An isoleucine near the C-terminus of the target, a DUF4878 domain-containing protein from Ignavibacteria, sits amid a hydrophobic patch bordered by helices and a lysine-rich strand. The binder is a nanobody whose three CDR loops gather around this patch.

Target sequence: MKKMISFSLLILFSFTLMKCGSSPGPGDTVKEFFDAAENNNVEAASNLLAPELKTLLGEKKLEKALGEQSKEIKEKGGISDIEIFDEKIEETSATLKFKITYGNGEVKEDKAKLIKTEDGWKIGASK

Starting nanobody: EVQLVESGGGLVQAGGSLRLSCVASGIKSFFFLEAWYRQPPGNERDWVATIGFGLTLYADSVKGRFTVSRDNAKNTLYLQMNSLEPEDTATYYCWDWFDDIWGQGTLVTVSS

Backbone model:
């Protein structure tokens, strides 16, 4: 059964991915956003954005843009790695840089700003 | 201090192409969320395109003709404008969302 093989791999994968009880940090949030975007999980990706950023972009435009991003990522062979660096974490805000390596070998570097909310770190700023 | 400086504007015939550049100077979190706006003569400033986090968004009037892109190594935002029409005549501005910083603008004139 296909699911039986997946269960074995998922158990090992889940066990090795468990963090030692720490909350997701700003870098983890960026990685989670791109994982959601790659999988066309619009709701998950949107929930990692700060409310003010979602309001600025508009829900329908954001949904379309995330779908186009998912298609682009798949066309590049998926995401093979995301490196977080130059992370500067303050009590309620953070900045960082990241580098995405795609399956086709293409590389993209970008920056992020994050705010800490009651629901964890969110990509964006409070305006 | 951070400044945004647009360039690449000029006079072009309808159907032509131009590439605008927006260079950020100083130390800041450039390349998170930036946009292009334009202000046609005697009119309000209109949104053109937005880029950030792998997302690109376009106003309906420019979709398929304009492409926004970034070069993170050069702290430069680009707007490639193809199939230009006279109604694209405007002063084009780049804008950074987080710091609410506007550039000085670059004039694009499209003649028929």
């Amino acid at each position: 059964m296909k699911k039986m093989i997946s269960f074995s791999l998922l158990i090992l994968f889940s066990f090795t991915l468990m963090k030692c009880g720490s909350s997701p940090g700003p870098g983890d949030t960026v990685k989670e956003f791109f994982d959601a975007a790659e999988n066309n999980n619009v709701e998950a990706a949107s929930n990692l954005l700060a409310p003010e950023l979602k309001t600025l972009l508009g829900e329908k435009k954001l949904e379309k843009a995330l779908g186009e991003q998912s298609k682009e990522i798949k066309e590049k062979g998926g995401i093979s790695d995301i490196e977080i660096f130059d992370e500067k974490i303050e009590e309620t805000s953070a900045t960082l840089k990241f580098k995405i390596t795609y399956g086709n070998g293409e590389v993209k570097e970008d920056k992020a700003k994050l705010i800490k909310t009651e629901d964890g770190w969110k990509i964006g700023a409070s305006k | 201090e951070v400044q945004l400086v647009e360039s690449g504007g000029g006079l072009v015939q309808a159907g032509g192409s131009l590439r605008l550049s927006c260079v950020a100077s100083g130390i800041k979190s450039f390349f998170f969320l930036e946009a292009w706006y334009r202000q046609p003569p005697g009119n309000e400033r209109d949104w053109v395109a937005t880029i950030g986090f792998g997302l690109t968004l376009y106003a309906d009037s420019v979709k398929g003709r304009f492409t926004v892109s970034r070069d993170n190594a050069k702290n430069t935002l680009y707007l490639q404008m193809n199939s230009l029409e006279p109604e694209d005549t405007a002063t084009y501005y780049c804008w950074d969302w987080f710091d609410d910083i506007w550039g000085q603008g670059t004039l694009v004139t499209v003649s028929s």

All structures and binding effects here are computed, and none is measured. Numbering runs sequentially along each chain rather than following an antibody scheme.

That isoleucine is the target's Ile123, and the nanobody initially meets it with Phe32 of CDR1 and Phe53 of CDR2. Each mutant is built from and compared with the reference, the best design so far.

## Mutant 1: positions 50 and 57

Thr50Ser/Leu57Lys scores below the starting design. In CDR2, Thr50 only grazes the target's Leu57, while the nanobody's own Leu57 lies against the target's helical Leu57, Lys61 and Ala65. The mutant binds in a different modelled pose, with Ser50 and Lys57 hydrogen-bonding to the backbone of target Leu56 and Thr55, respectively. These bonds may not repay the lost leucine packing, though the two substitutions cannot be judged separately.

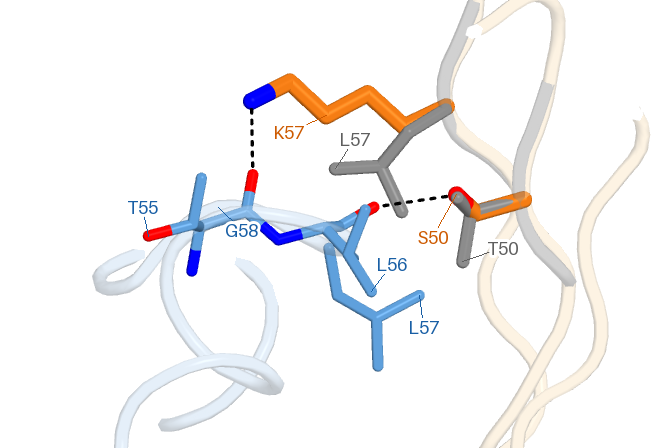
Thr50Ser/Leu57Lys near target Thr55, Leu56 and Leu57, with the old binder laid onto the new pose; old side chains are gray, new ones orange and target residues blue. The close-ups each come from a single predicted structure, whose polar contacts are dashed; the text goes by what most predictions agree on, which may be fewer bonds.

## Mutant 2: position 32

Phe32Leu is strongly disfavored by the calculation. The CDR1 ring rests on target Leu53, Ala112, Ile123 and Gly124, and with leucine in its place the complex cannot be modelled reliably. Leucine is hydrophobic too, so the ring's size and flat face probably matter.

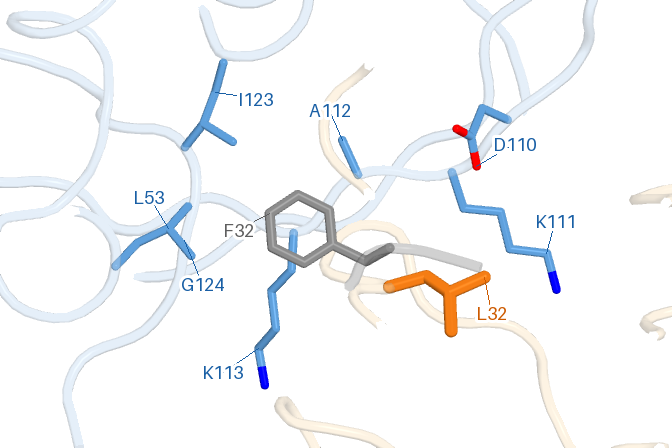
Phe32Leu laid onto the earlier pose, near target Leu53, Ala112, Ile123 and Gly124.

## Mutant 3: position 50

Thr50Asn is predicted to bind much worse, and no dependable pose emerges. Threonine's faint contact with target Leu57 does not explain this. Its β-branched side chain may instead support the strand leading into CDR2.

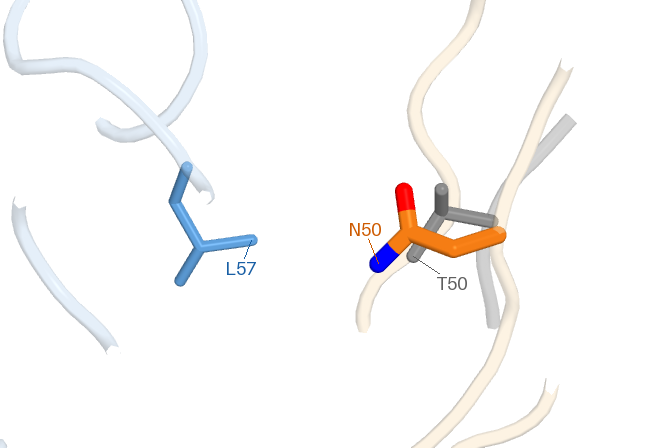
Thr50Asn beside target Leu57.

## Mutant 4: positions 53 and 56

Phe53Ile/Thr56Lys is favored by the calculation and becomes the reference. Ile53 keeps the ring's contacts with target Phe33 and Ile123, and Lys56, like the threonine, only brushes target Ala65 and Glu68. Elsewhere, framework Asp60 gains a salt bridge to target Lys61, while Phe32 loses touch with target Leu53. A more compact residue at 53 may let the loop settle differently, but neither substitution is tested alone.

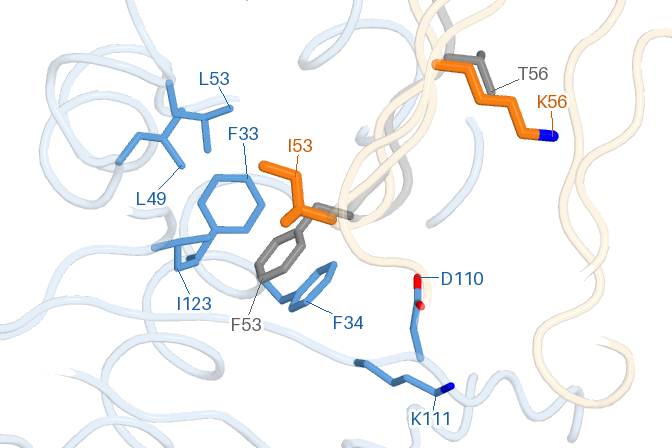
Phe53Ile/Thr56Lys, with target residues including Phe33, Phe34 and Ile123.

## Mutant 5: position 50

Thr50Pro scores far below the new reference. Proline makes no consistent contact with the target. The backbone of Ile53 gains a hydrogen bond to target Gln69, but Phe32 leaves target Lys113, and the hydrogen bonds from Asn72 to target Glu109 and from Trp97 to target Lys127 disappear. Proline lacks a backbone NH and may distort the strand, again suggesting a structural role for threonine.

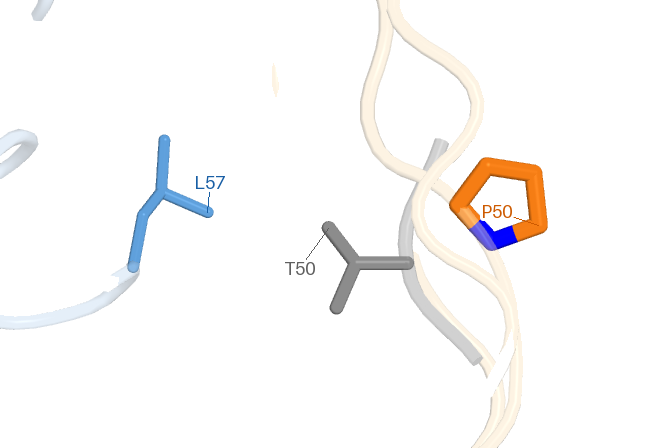
Thr50Pro with target Leu57.

## Mutant 6: position 54

With Gly54Leu, predicted binding is much worse. This CDR2 glycine lies at the fringe of target Phe34, Gln69 and Asp110, and the mutant yields no trustworthy pose. There may be no room for a side chain, or the turn may need backbone angles that glycine adopts most easily.

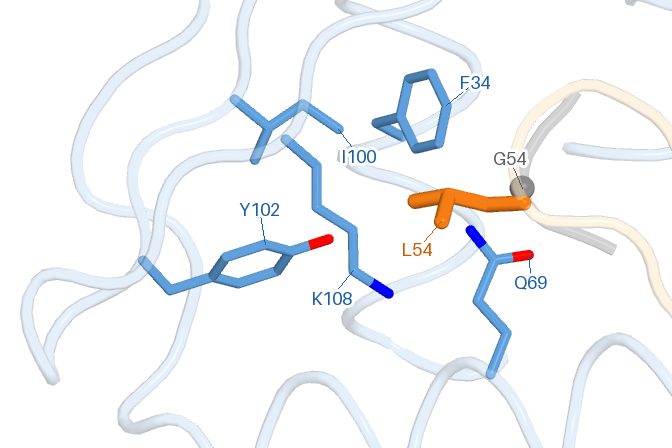
Gly54Leu laid onto the earlier pose, near target Phe34, Gln69 and Tyr102.

## Mutant 7: position 55

The calculation heavily disfavors Leu55Val. Leucine reaches from CDR2 to Ala65, Leu66 and Gln69 on a target helix, whereas the valine mutant has no convincing placement. Valine is one carbon shorter and branches nearer the backbone, so it plausibly falls short of this surface.

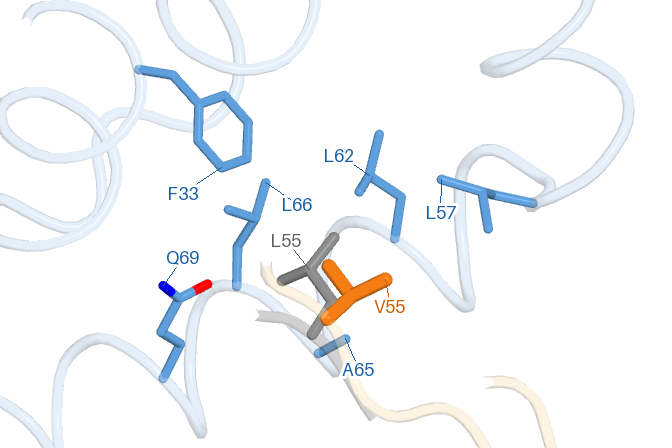
Leu55Val laid onto the earlier pose, facing target Ala65, Leu66 and Gln69.

## Mutant 8: positions 29 and 57

Ser29Asp/Leu57Phe is predicted to bind worse. Asp29 in CDR1 stays as marginal to target Lys111 as serine is, forming no salt bridge. Phe57 retains the leucine's contacts and adds target Leu62, but Ile53 comes away from target Ile123. The larger ring may nudge CDR2 out of place, although the aspartate could also contribute.

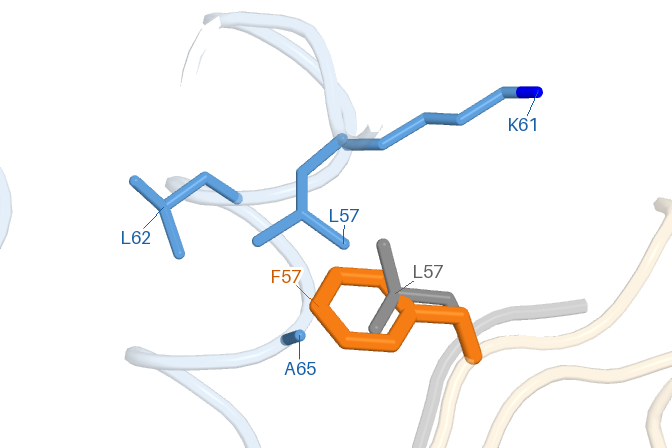
Leu57Phe among target Leu57, Lys61, Leu62 and Ala65.

## Mutant 9: position 32

Phe32Gln scores well below the reference. The ring covers target Ala112, Lys113, Ile123 and Gly124, while glutamine finds no stable partner. The pose shifts: Ile27 and Ser29 pick up target Lys111, and Phe30 moves from there to target Phe33, which Ile53 abandons. Framework Trp47 also leaves target Lys61. A flexible amide seems a poor anchor on this largely nonpolar patch.

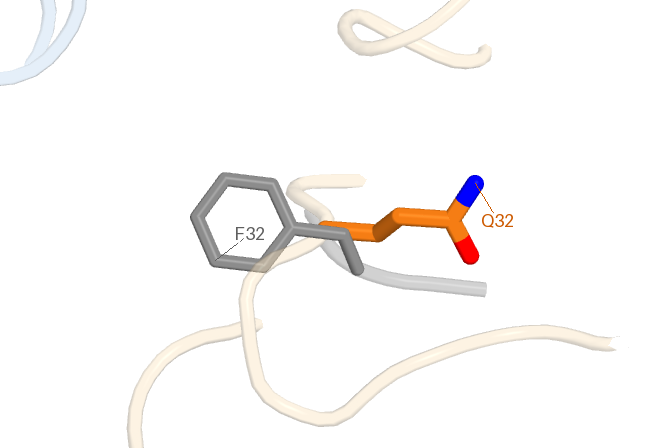
Phe32Gln with the old binder laid onto the new pose and no target residue close enough to draw.

## Mutant 10: position 32

Phe32Asp is sharply disfavored by the calculation. Of the ring's partners, aspartate keeps only target Ala112. Phe30 also loses target Lys111, and in CDR3 Trp97 loses its hydrogen bond to target Lys127 and Phe98 its packing on target Ala125. A short, charged side chain probably leaves the patch unfilled and is costly to strip of water.

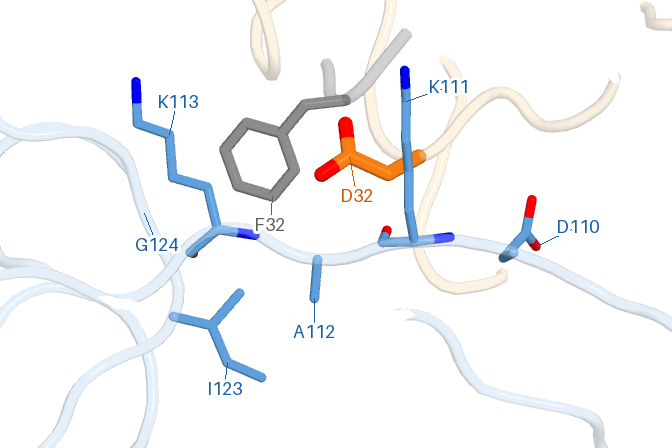
Phe32Asp near target Ala112, Lys113, Ile123 and Gly124.

## Mutant 11: position 29

Ser29Trp scores about level with the reference, which stays in place. Both side chains merely skim target Lys111. Phe30 gains contact with target Ala112, while the bridge from Asp60 to target Lys61 is lost. Position 29 appears exposed enough to accept bulk without profiting from it.

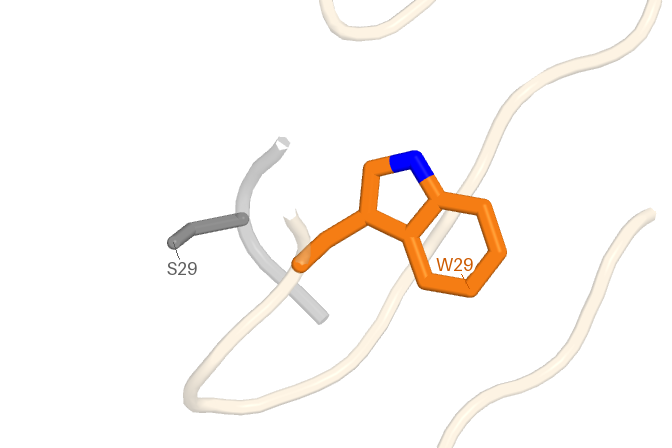
Ser29Trp, with no target residue near enough to be drawn.

## Mutant 12: position 97

Trp97Tyr is predicted to bind better and is carried forward. Both CDR3 rings contact target Leu53, Leu56, Gly124, Ala125 and Lys127. Tryptophan hydrogen-bonds through its backbone to Lys127, whereas tyrosine uses its side chain to reach the backbone of Ala125. The hydroxyl seems to add a polar attachment without sacrificing packing.

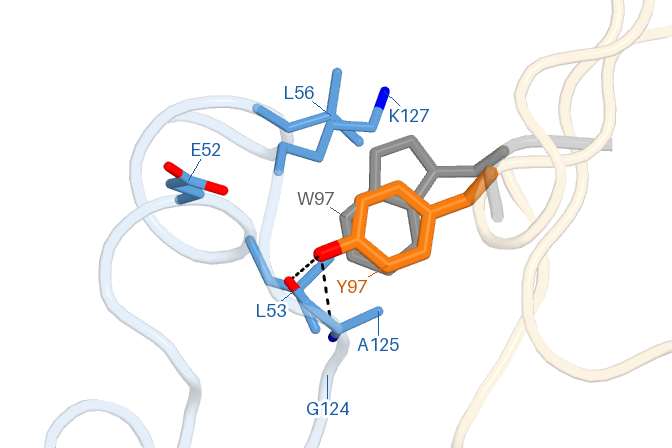
Trp97Tyr amid target Leu53, Leu56, Ala125 and Lys127.

## Mutant 13: position 97

Tyr97Phe falls far below the tyrosine reference in the calculation. Phenylalanine still meets target Leu53, Leu56 and Lys127, and its backbone bonds to Lys127, but it loses Gly124 and Ala125 along with the side-chain hydrogen bond. Phe32 also slips off target Lys113. Since only the hydroxyl is removed, that group likely holds the ring against the target's terminal loop, which the larger tryptophan can reach without one.

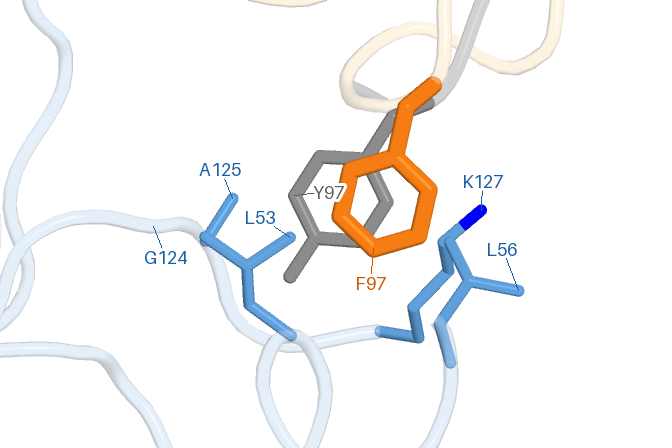
Tyr97Phe with target Leu53, Leu56, Gly124, Ala125 and Lys127.

## Mutant 14: positions 30 and 98

Phe30Asn/Phe98Asp scores above the reference and replaces it. In CDR1, Phe30 lies on target Thr95 and Lys111, while Asn30 packs against and hydrogen-bonds to target Lys97. In CDR3, Asp98 keeps the ring's contact with target Lys113 and forms salt bridges with both Lys111 and Lys113. Tyr97 gains hydrogen bonds to target Glu52 and Lys127 as well. Polar partners appear to suit these lysines better than rings do, though the credit belongs to the pair.

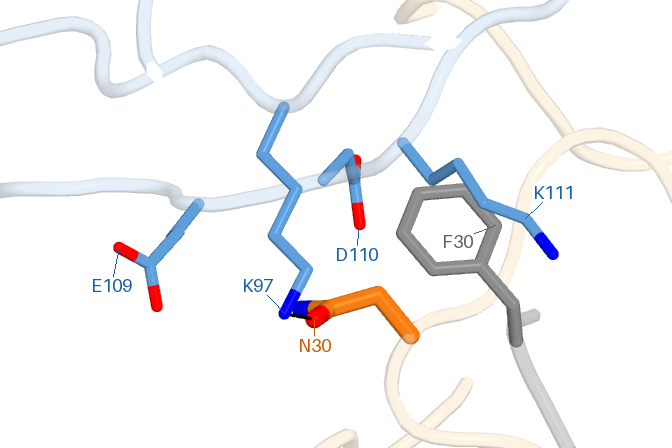
Phe30Asn near target Lys97 and Lys111, with the old binder laid onto the new pose.

## Mutant 15: positions 28 and 32

Lys28Thr/Phe32Leu is predicted to bind worse. Thr28 removes a positive charge from beside target Lys111, which should help in principle. Leu32 holds target Ala112, Ile123 and Gly124 but misses the ring's contacts with Lys111 and Lys113. Gly54 gains a hydrogen bond to target Gln69, yet Asn30 loses its packing on target Lys97, Phe31 its backbone bond to target Lys111, and Arg70 its bridge to target Asp110. Given the earlier Phe32Leu result, leucine is the likelier cause, although this time a pose survives.

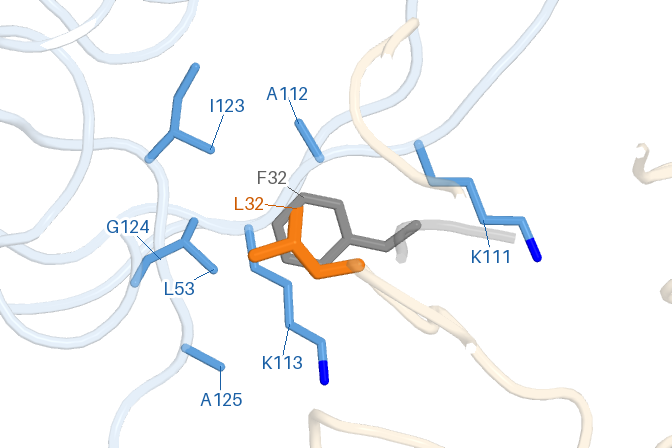
Phe32Leu beside target Lys111, Ala112, Lys113, Ile123 and Gly124.

## Mutant 16: position 31

Phe31Thr is disfavored by the calculation. Phe31 forms a backbone-to-backbone hydrogen bond with target Lys111, which Thr31 hardly reaches. Ser29 and Gly54 gain hydrogen bonds and Lys28 moves away from that lysine, but Asn30 loses its packing on target Lys97 and Asp98 its bridge to Lys111. The ring may shape CDR1 so that its backbone meets the target strand.

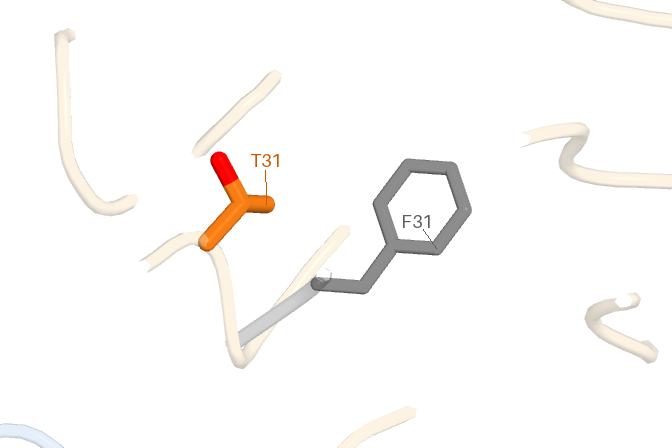
Phe31Thr with the old binder laid onto the new pose and no target residue within drawing range.

## The resulting design

The best design is mutant 14, which carries Phe30Asn/Phe53Ile/Thr56Lys/Trp97Tyr/Phe98Asp. It is predicted to bind far better than the starting nanobody, and its interface is modelled with confidence.

Final nanobody: EVQLVESGGGLVQAGGSLRLSCVASGIKSNFFLEAWYRQPPGNERDWVATIGIGLKLYADSVKGRFTVSRDNAKNTLYLQMNSLEPEDTATYYCWDYDDDIWGQGTLVTVSS

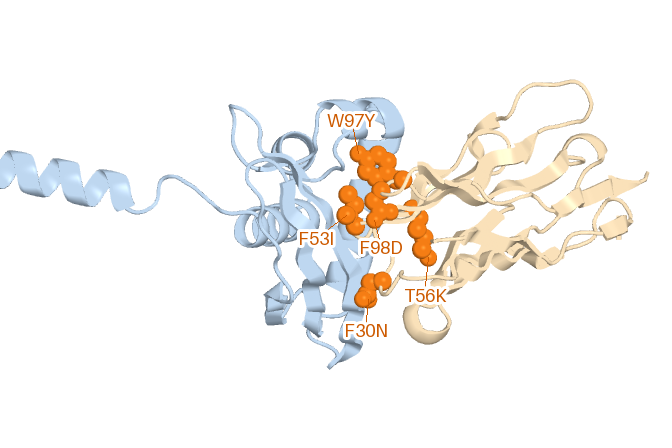
The whole final complex, with the target pale blue, the binder pale orange and side chains that differ from the start as orange spheres.

## What this target wants

The predictions favor a hydrophobic center: phenylalanine at binder position 32 over target Ala112, Ile123 and Gly124, and leucines at 55 and 57 against the helix bearing Ala65. Isoleucine at 53, tested only together with Lys56, covers target Phe33 and Ile123. Position 97 does best with tyrosine, which both packs on target Leu53 and Leu56 and hydrogen-bonds to the backbone of Ala125.

Around that center, they favor polar partners for the target's lysines, with Asn30 and Asp98 together serving Lys97, Lys111 and Lys113. Framework Asp60, Lys63 and Arg70 pair with target Lys61, Glu68 and Asp110 in the model, though none is varied.

The calculation argues against smaller or polar residues at 32, shortening Leu55, adding bulk at Gly54 and removing the hydroxyl at 97. It also favors keeping Thr50 and Phe31, whose side chains touch little of the target but may hold the binding loops in shape.